Nanobody variants against an MqsA family antitoxin

The target is an MqsA family antitoxin from a type II toxin-antitoxin system of Bacillota, and the sequence used may be a single domain of the protein.

Target sequence: MDCFLCKGKLTESTTTYVADLGNIIVIVKNVPCHKCIQCGEESFSGTVVAQLERIVDQLRSTLTEIAVVNYDNRAA

Starting nanobody (VHH): QVQLVESGGGLVQAGGSLRLSCAASGFTLSFYNVAWFRRAPGKEREFVAYISFDGSDVEYTDSVKGRFTISRDHAKNTVSLQMNSLRPEDTAVYYCAKGRDYDYDDENYWGQGTRVTVSA

Structure prediction before any mutation:
Amino acid sequence: MDCFLCKGKLTESTTTYVADLGNIIVIVKNVPCHKCIQCGEESFSGTVVAQLERIVDQLRSTLTEIAVVNYDNRAA
Amino acid sequence: QVQLVESGGGLVQAGGSLRLSCAASGFTLSFYNVAWFRRAPGKEREFVAYISFDGSDVEYTDSVKGRFTISRDHAKNTVSLQMNSLRPEDTAVYYCAKGRDYDYDDENYWGQGTRVTVSA
């Protein structure tokens, strides 16, 4: 498994996902990612993307303009 | 069904411009880093341009710097490659890929791509 950008080796890390969806800004902290040890680029696995999609979909239905949640706390 | 579809290729004279588009259907492209690759006749697939999932980081292969611009539009769920000052050596089939998909060498994985031909 190698980096999408530079083909360097990947290590496990965490990052913050931020998305402005128009009616809400979503911030998901501590998202598992792979980080390239050579160039530092971050990427998400398919499992993590599926979970992010579920988290974001739940937050779209809230009556708030900004939401900050932790990836591990799916109910927040 | 998860799909990436390339479009915008064609025949153009040297010095001309084309705009390629990579459209995602069935998934949200904003979760993924995206890159354009190209494959010229008789050559291996090579990296062209990259954009990170939030658009904060872009990279280009040296031969296209200053001529190509990669961008993304989250509302349209697309990534675009604006190609200016085209040269005959830019002739290739152009493919877009989302993170991890470019690791496969299987031609079925890369899809058809969009063909760009630059005449002298």

The site on the target spans strand residues such as Tyr17, Glu41 and Glu42, loop residues such as Phe4, Leu5 and Phe44, and a helical face made of Val49, Leu52, Glu53 and Val56. Numbering runs sequentially along each chain and follows no antibody scheme. The structures and the effect of each swap come from comparing computed complexes, and nothing here is measured.

1. The first variant swaps binder tyrosine 50 to tryptophan in CDR2, with a predicted loss in affinity relative to the start. Tyr50 lies against target Phe4, Leu5 and Glu41 and hydrogen bonds to that glutamate. The tryptophan variant cannot be placed reliably, so I can only infer that the larger ring, with no hydroxyl, suits this spot less well. The starting design remains the current lead.

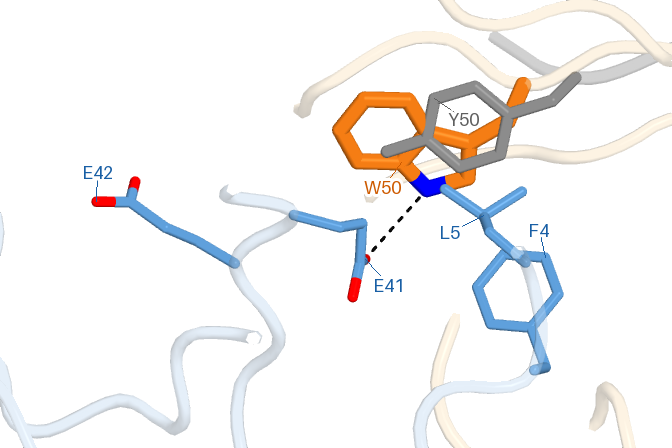
Binder tyrosine 50 to tryptophan, with the old side chain in gray, the new one in orange, and target Phe4, Leu5, Glu41 and Glu42 in blue. In every panel, a dashed line is a polar contact in that particular model; some don't hold up in repeat predictions, and the text doesn't count them.

2. Swapping binder glycine 99 to aspartate in CDR3 greatly tightens binding in the modeled complex. Glycine only grazes target Phe4, whereas aspartate has a side chain to rest against the ring. The added contact may help, though it is a thin explanation for so large an effect from a charged residue. This variant becomes the current lead.

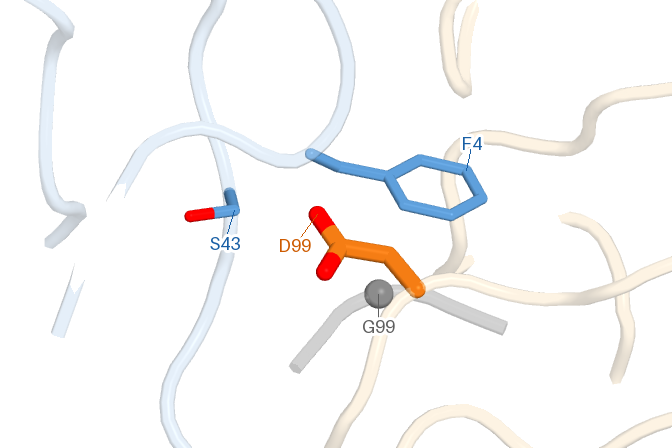
Binder glycine 99 to aspartate, beside target Phe4 and Ser43.

3. For binder valine 58 to threonine in CDR2, the prediction is improved binding. Neither side chain keeps contact with the target, but over in CDR1, binder Thr28 gains hydrogen bonds to target Glu53, one involving the backbone. The effect is presumably indirect, perhaps a small change in how the loops sit. Thr58 joins Asp99 in the current lead.

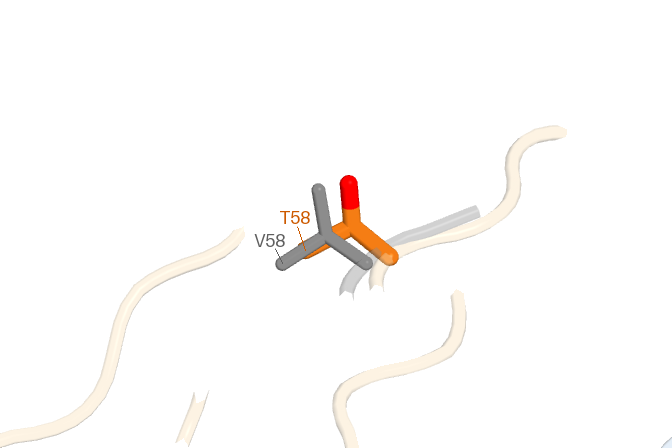
Binder valine 58 to threonine, with no target residue near enough to draw.

4. This variant combines binder phenylalanine 53 to aspartate in CDR2 with aspartate 99 to glycine, and shows a large loss in computed affinity. In the current lead, Phe53 sits against target Tyr17, Glu42 and Phe44, and Asp99 against target Phe4. The variant has no dependable pose. A carboxylate among aromatic rings and beside a glutamate is probably unfavorable, but the second swap also undoes an earlier gain, so the blame cannot be apportioned. Neither is kept.

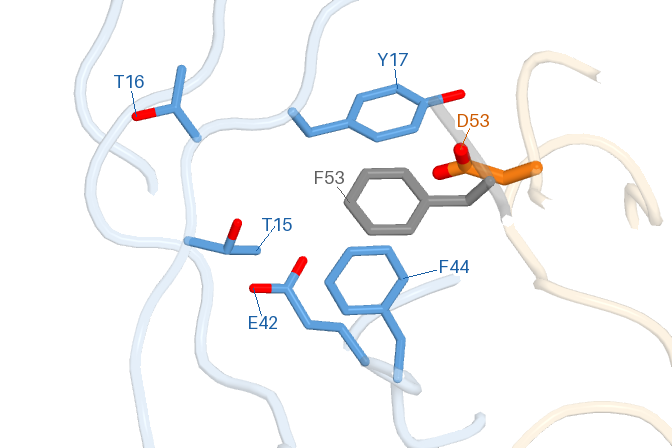
Binder phenylalanine 53 to aspartate, near target Tyr17, Glu42 and Phe44.

5. With binder phenylalanine 53 to tryptophan, the modeled complex suggests looser binding than the current lead. The indole still meets target Tyr17 and Phe44, but trades Glu42 for Thr15. Binder Thr28 also loses its hydrogen bonds to target Glu53, and binder Ser30 its packing against Tyr17. I suspect the extra bulk disturbs the seating of CDR1. Phe53 stays.

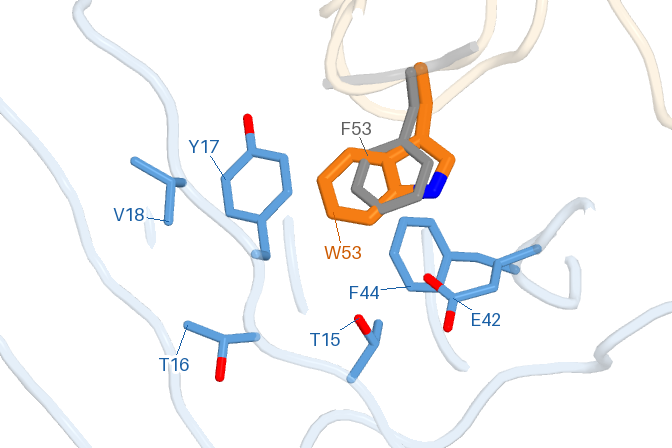
Binder phenylalanine 53 to tryptophan, near target Thr15, Tyr17, Glu42 and Phe44.

6. Binder phenylalanine 31 to aspartate, in CDR1, is predicted to impair binding severely. Phe31 bridges target Tyr17 and the helical residues Val49, Leu52, Glu53 and Val56. The aspartate variant finds no trustworthy placement, and the likely trouble is a short, charged group on a mostly hydrophobic patch. The swap is dropped.

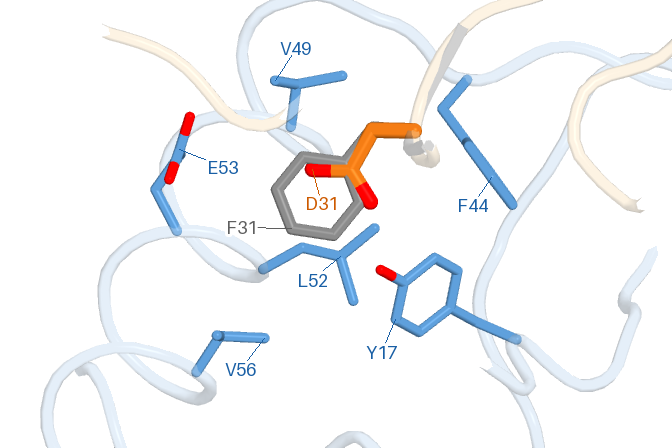
Binder phenylalanine 31 to aspartate, laid onto the earlier design's pose, among target Tyr17, Phe44, Val49, Leu52, Glu53 and Val56.

7. The variant with binder aspartate 99 to serine shows a large predicted loss in affinity. Serine still touches target Phe4, and binder Ala97 gains contact with that ring while binder Asn33 gains a hydrogen bond to target Glu41. However, binder Thr28 loses its bonds to target Glu53, and binder Ser30 no longer packs against target Tyr17. Simply reaching Phe4 seems insufficient to explain aspartate's advantage. Asp99 is retained.

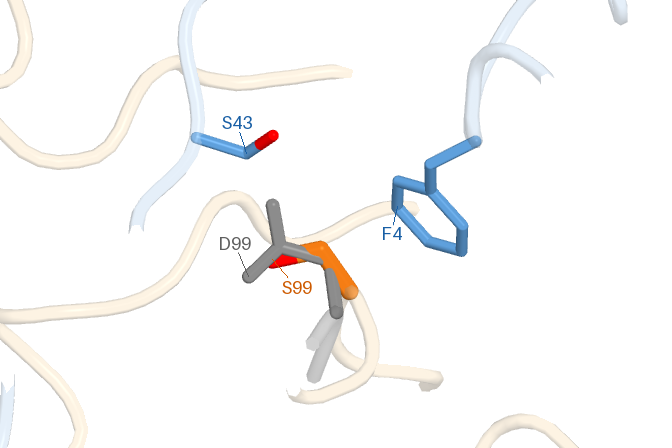
Binder aspartate 99 to serine, beside target Phe4 and Ser43.

8. Swapping binder phenylalanine 31 to leucine loosens binding in the modeled complex. Leucine keeps target Tyr17, Val49, Leu52 and Glu53 but falls short of Val56, and binder Ser30 loses its packing against Tyr17. It costs less than aspartate does, which suggests that hydrophobic character supplies part of what this patch needs and the ring's size or shape supplies more. The current lead keeps Phe31.

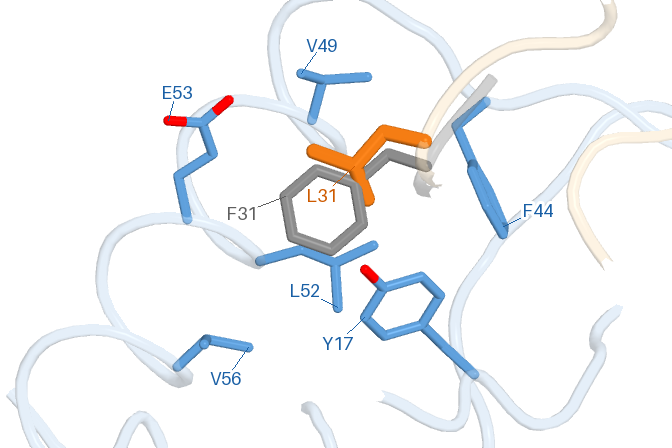
Binder phenylalanine 31 to leucine, among target Tyr17, Val49, Leu52, Glu53 and Val56.

9. For binder tyrosine 102 to arginine in CDR3, predicted binding is essentially unaltered. The tyrosine only brushes target Asp2 and Phe4, and the arginine makes no lasting contact, even with that aspartate. Binder Ser30 again loses its packing against target Tyr17, so that loss need not be costly in itself. Position 102 looks peripheral, and the swap is not carried forward.

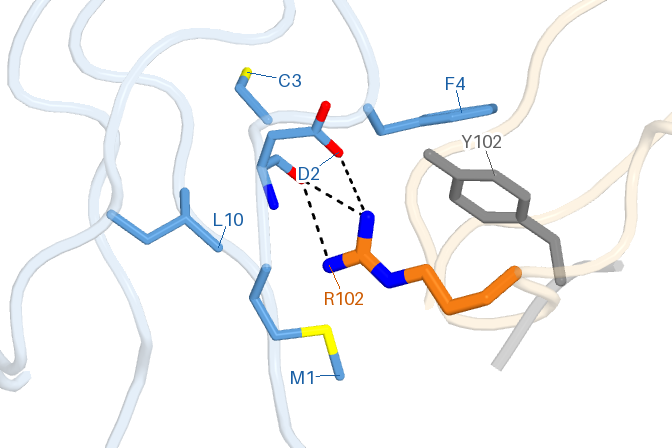
Binder tyrosine 102 to arginine, near target Met1, Asp2 and Phe4.

10. Pairing binder serine 30 to phenylalanine in CDR1 with arginine 100 to tyrosine in CDR3 gives a large loss in computed affinity. Phe30 covers target Tyr17, Ala19 and Leu21 but gives up serine's hydrogen bond to Tyr17. Where Arg100 rests on target Ser45, Tyr100 also reaches Met1, Ser43 and Phe44 and hydrogen bonds to His34 and Ser43. Meanwhile, binder framework residue Ala75 loses its backbone-to-backbone hydrogen bond with target Asp20 and its contact with Leu21. Phe30 may crowd the framework away, though neither swap is tested alone. Both are discarded.

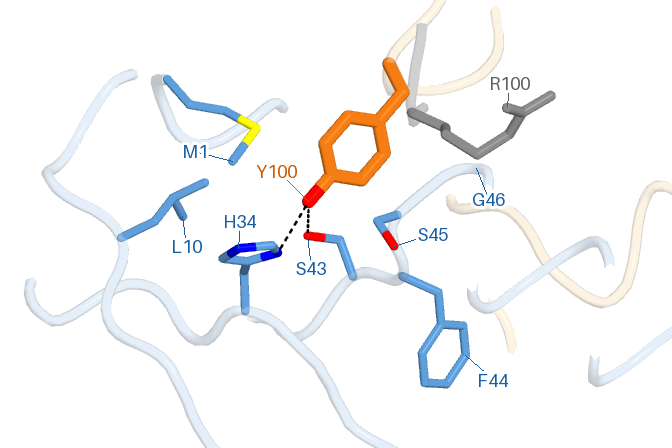
Binder arginine 100 to tyrosine, near target Met1, His34, Ser43, Phe44 and Ser45.

11. With binder phenylalanine 53 to serine, the modeled complex suggests much looser binding. Serine holds none of the ring's contacts with target Tyr17, Glu42 and Phe44, and the nanobody shifts. Binder Phe37 and Ala97 now meet target Phe4, while binder Ser30 lets go of target Tyr17 and binder Phe31 loses target Val56. Hydrophobic bulk here appears to help hold the pose, and the current lead is unchanged.

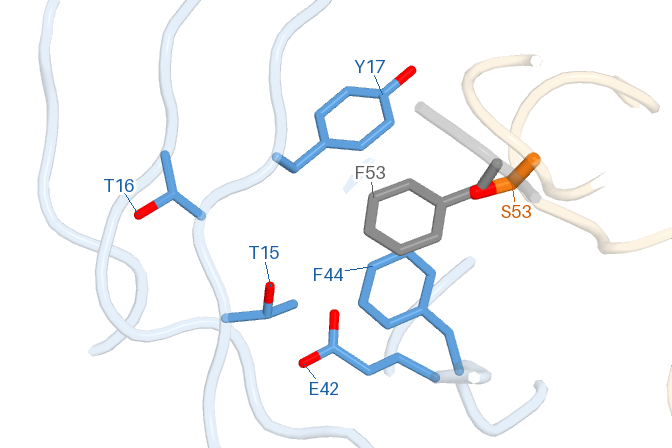
Binder phenylalanine 53 to serine, near target Tyr17, Glu42 and Phe44.

12. For binder phenylalanine 27 to histidine together with serine 30 to glycine, both in CDR1, the prediction is improved binding. His27 only skims target Glu53, as the phenylalanine does. Gly30 gives up serine's packing on target Tyr17 but hydrogen bonds to it through the backbone, and binder Arg100 gains contact with target Met1. Glycine's flexibility may let the loop settle more comfortably, but the credit belongs to the pair. Both swaps enter the current lead.

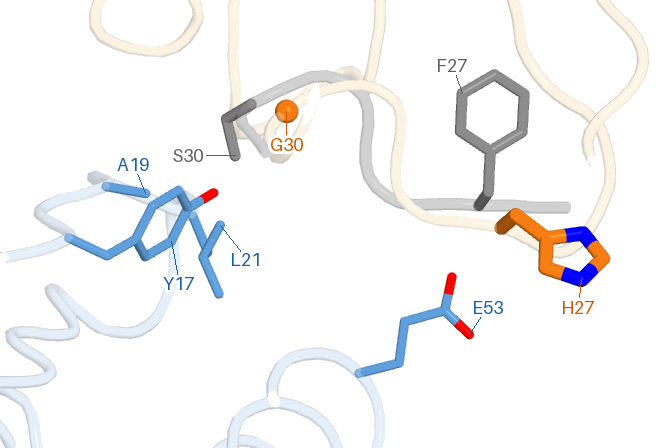
Binder serine 30 to glycine and phenylalanine 27 to histidine, with target Tyr17, Ala19, Leu21 and Glu53.

13. The variant with binder tyrosine 32 to threonine in CDR1 and tyrosine 50 to aspartate shows a large predicted loss in affinity. Thr32 loses the tyrosine's contact with target Val49. Asp50 keeps target Leu5 but loses Phe4, and puts a negative charge beside Glu41 in place of a hydrogen bond. Binder Asn33 picks up contacts with that glutamate as binder Asp57 leaves it, and binder Glu59 loses Leu5. Lost aromatic packing and charge repulsion could both contribute, and neither swap is kept.

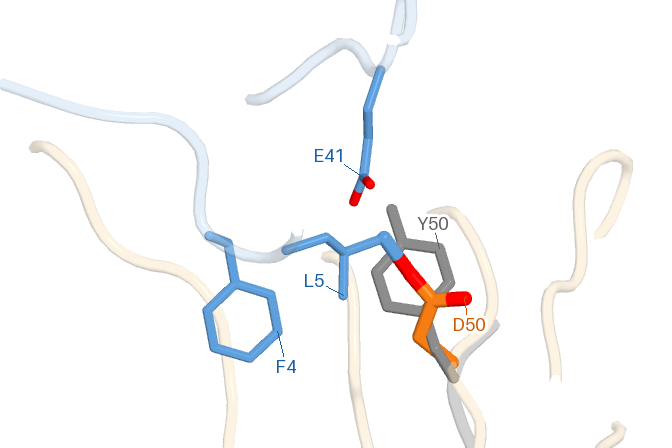
Binder tyrosine 50 to aspartate, beside target Phe4, Leu5 and Glu41.

14. Swapping binder valine 34 to tyrosine in CDR1 greatly loosens binding in the modeled complex. Both residues make only glancing contact with target Phe4, so the contacts do not explain the result. This position usually points into a nanobody's core, where a tyrosine might distort the base of the loop. Val34 stays.

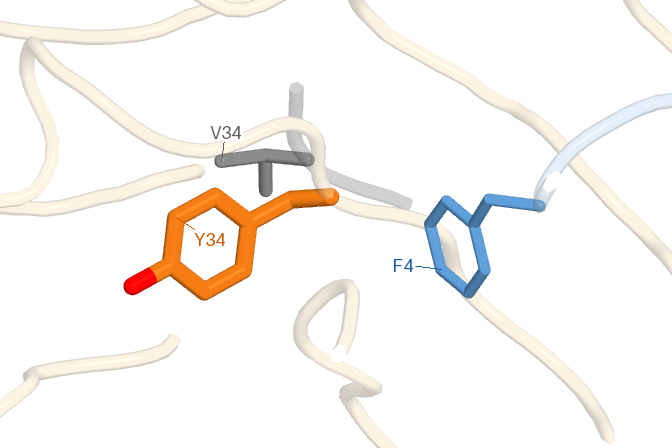
Binder valine 34 to tyrosine, with target Phe4.

15. Binder serine 52 to lysine in CDR2, combined with aspartate 99 to tyrosine, is predicted to impair binding. Ser52 hardly reaches target Glu41, whereas Lys52 forms a salt bridge with target Glu42, and Tyr99 keeps contact with target Phe4. Binder Asn33 and Asp101 gain hydrogen bonds to target Glu41 and His34 respectively, and binder Phe37 meets Phe4. Against that, binder Asp57 leaves Glu41 and binder Arg100 loses target Met1. These contacts do not readily account for the decline, although losing Asp99 may outweigh the additions. The pair is set aside.

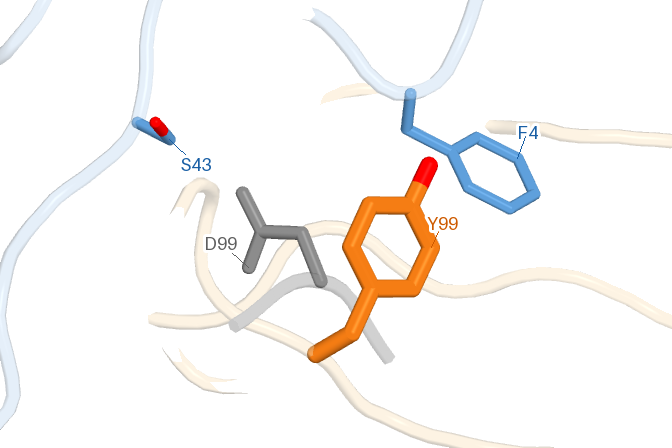
Binder aspartate 99 to tyrosine, beside target Phe4 and Ser43.

16. The variant with binder phenylalanine 53 to isoleucine shows about no change in predicted affinity. Isoleucine keeps target Tyr17 and Phe44 and drops only Glu42. Set beside tryptophan and serine, this suggests that the position needs a hydrophobic side chain of moderate size, which need not be aromatic. The current lead keeps Phe53.

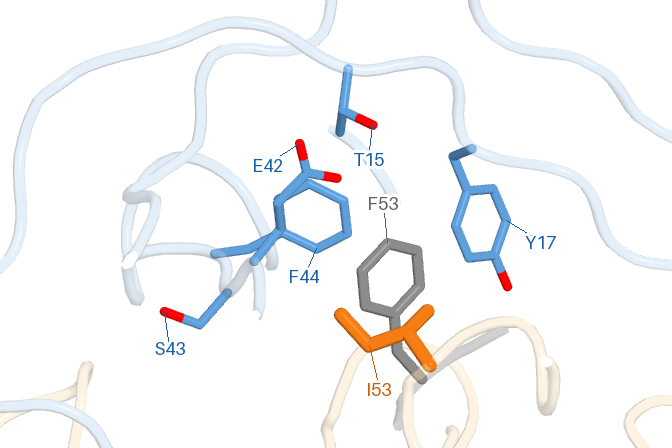
Binder phenylalanine 53 to isoleucine, near target Tyr17, Glu42 and Phe44.

The best design overall is variant 12, which carries phenylalanine 27 to histidine, serine 30 to glycine, valine 58 to threonine and glycine 99 to aspartate. It is predicted to bind far better than the start, and its interface is modeled with confidence.

Final sequence: QVQLVESGGGLVQAGGSLRLSCAASGHTLGFYNVAWFRRAPGKEREFVAYISFDGSDTEYTDSVKGRFTISRDHAKNTVSLQMNSLRPEDTAVYYCAKDRDYDYDDENYWGQGTRVTVSA

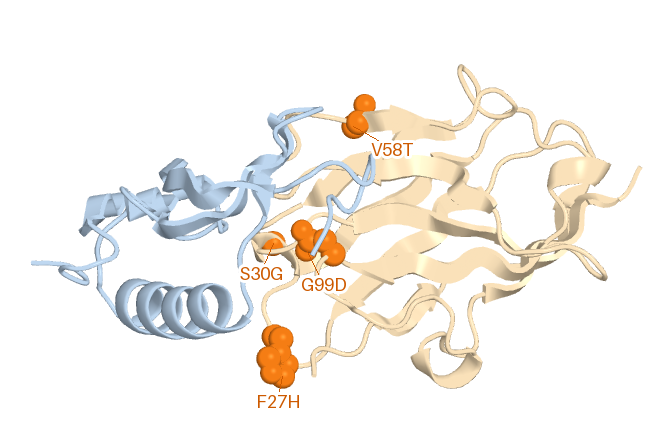
The whole final complex, with the target in pale blue, the binder in pale orange, and side chains that differ from the start as orange spheres.

For this target, the predictions favor a binder built around three hydrophobic anchors. Binder position 31 does best with phenylalanine, spanning target Tyr17 and the helix out to Val56. Position 53 takes phenylalanine or isoleucine against target Tyr17 and Phe44. Position 50 favors tyrosine, which covers target Phe4 and Leu5 while hydrogen bonding to Glu41. Around these, the predictions favor binder Asp99 beside target Phe4, Thr58 away from direct contact, and His27 with Gly30 as a pair. The backbone hydrogen bonds from binder Gly30 to target Tyr17 and from binder Ala75 to target Asp20 also look worth preserving.

The predictions disfavor small polar or acidic residues at the anchors, tryptophan at binder positions 50 and 53, tyrosine at 34, and the replacements tried for Asp99. Extra contacts are a poor guide by themselves, since variants that add hydrogen bonds or a salt bridge can still be predicted to bind less tightly.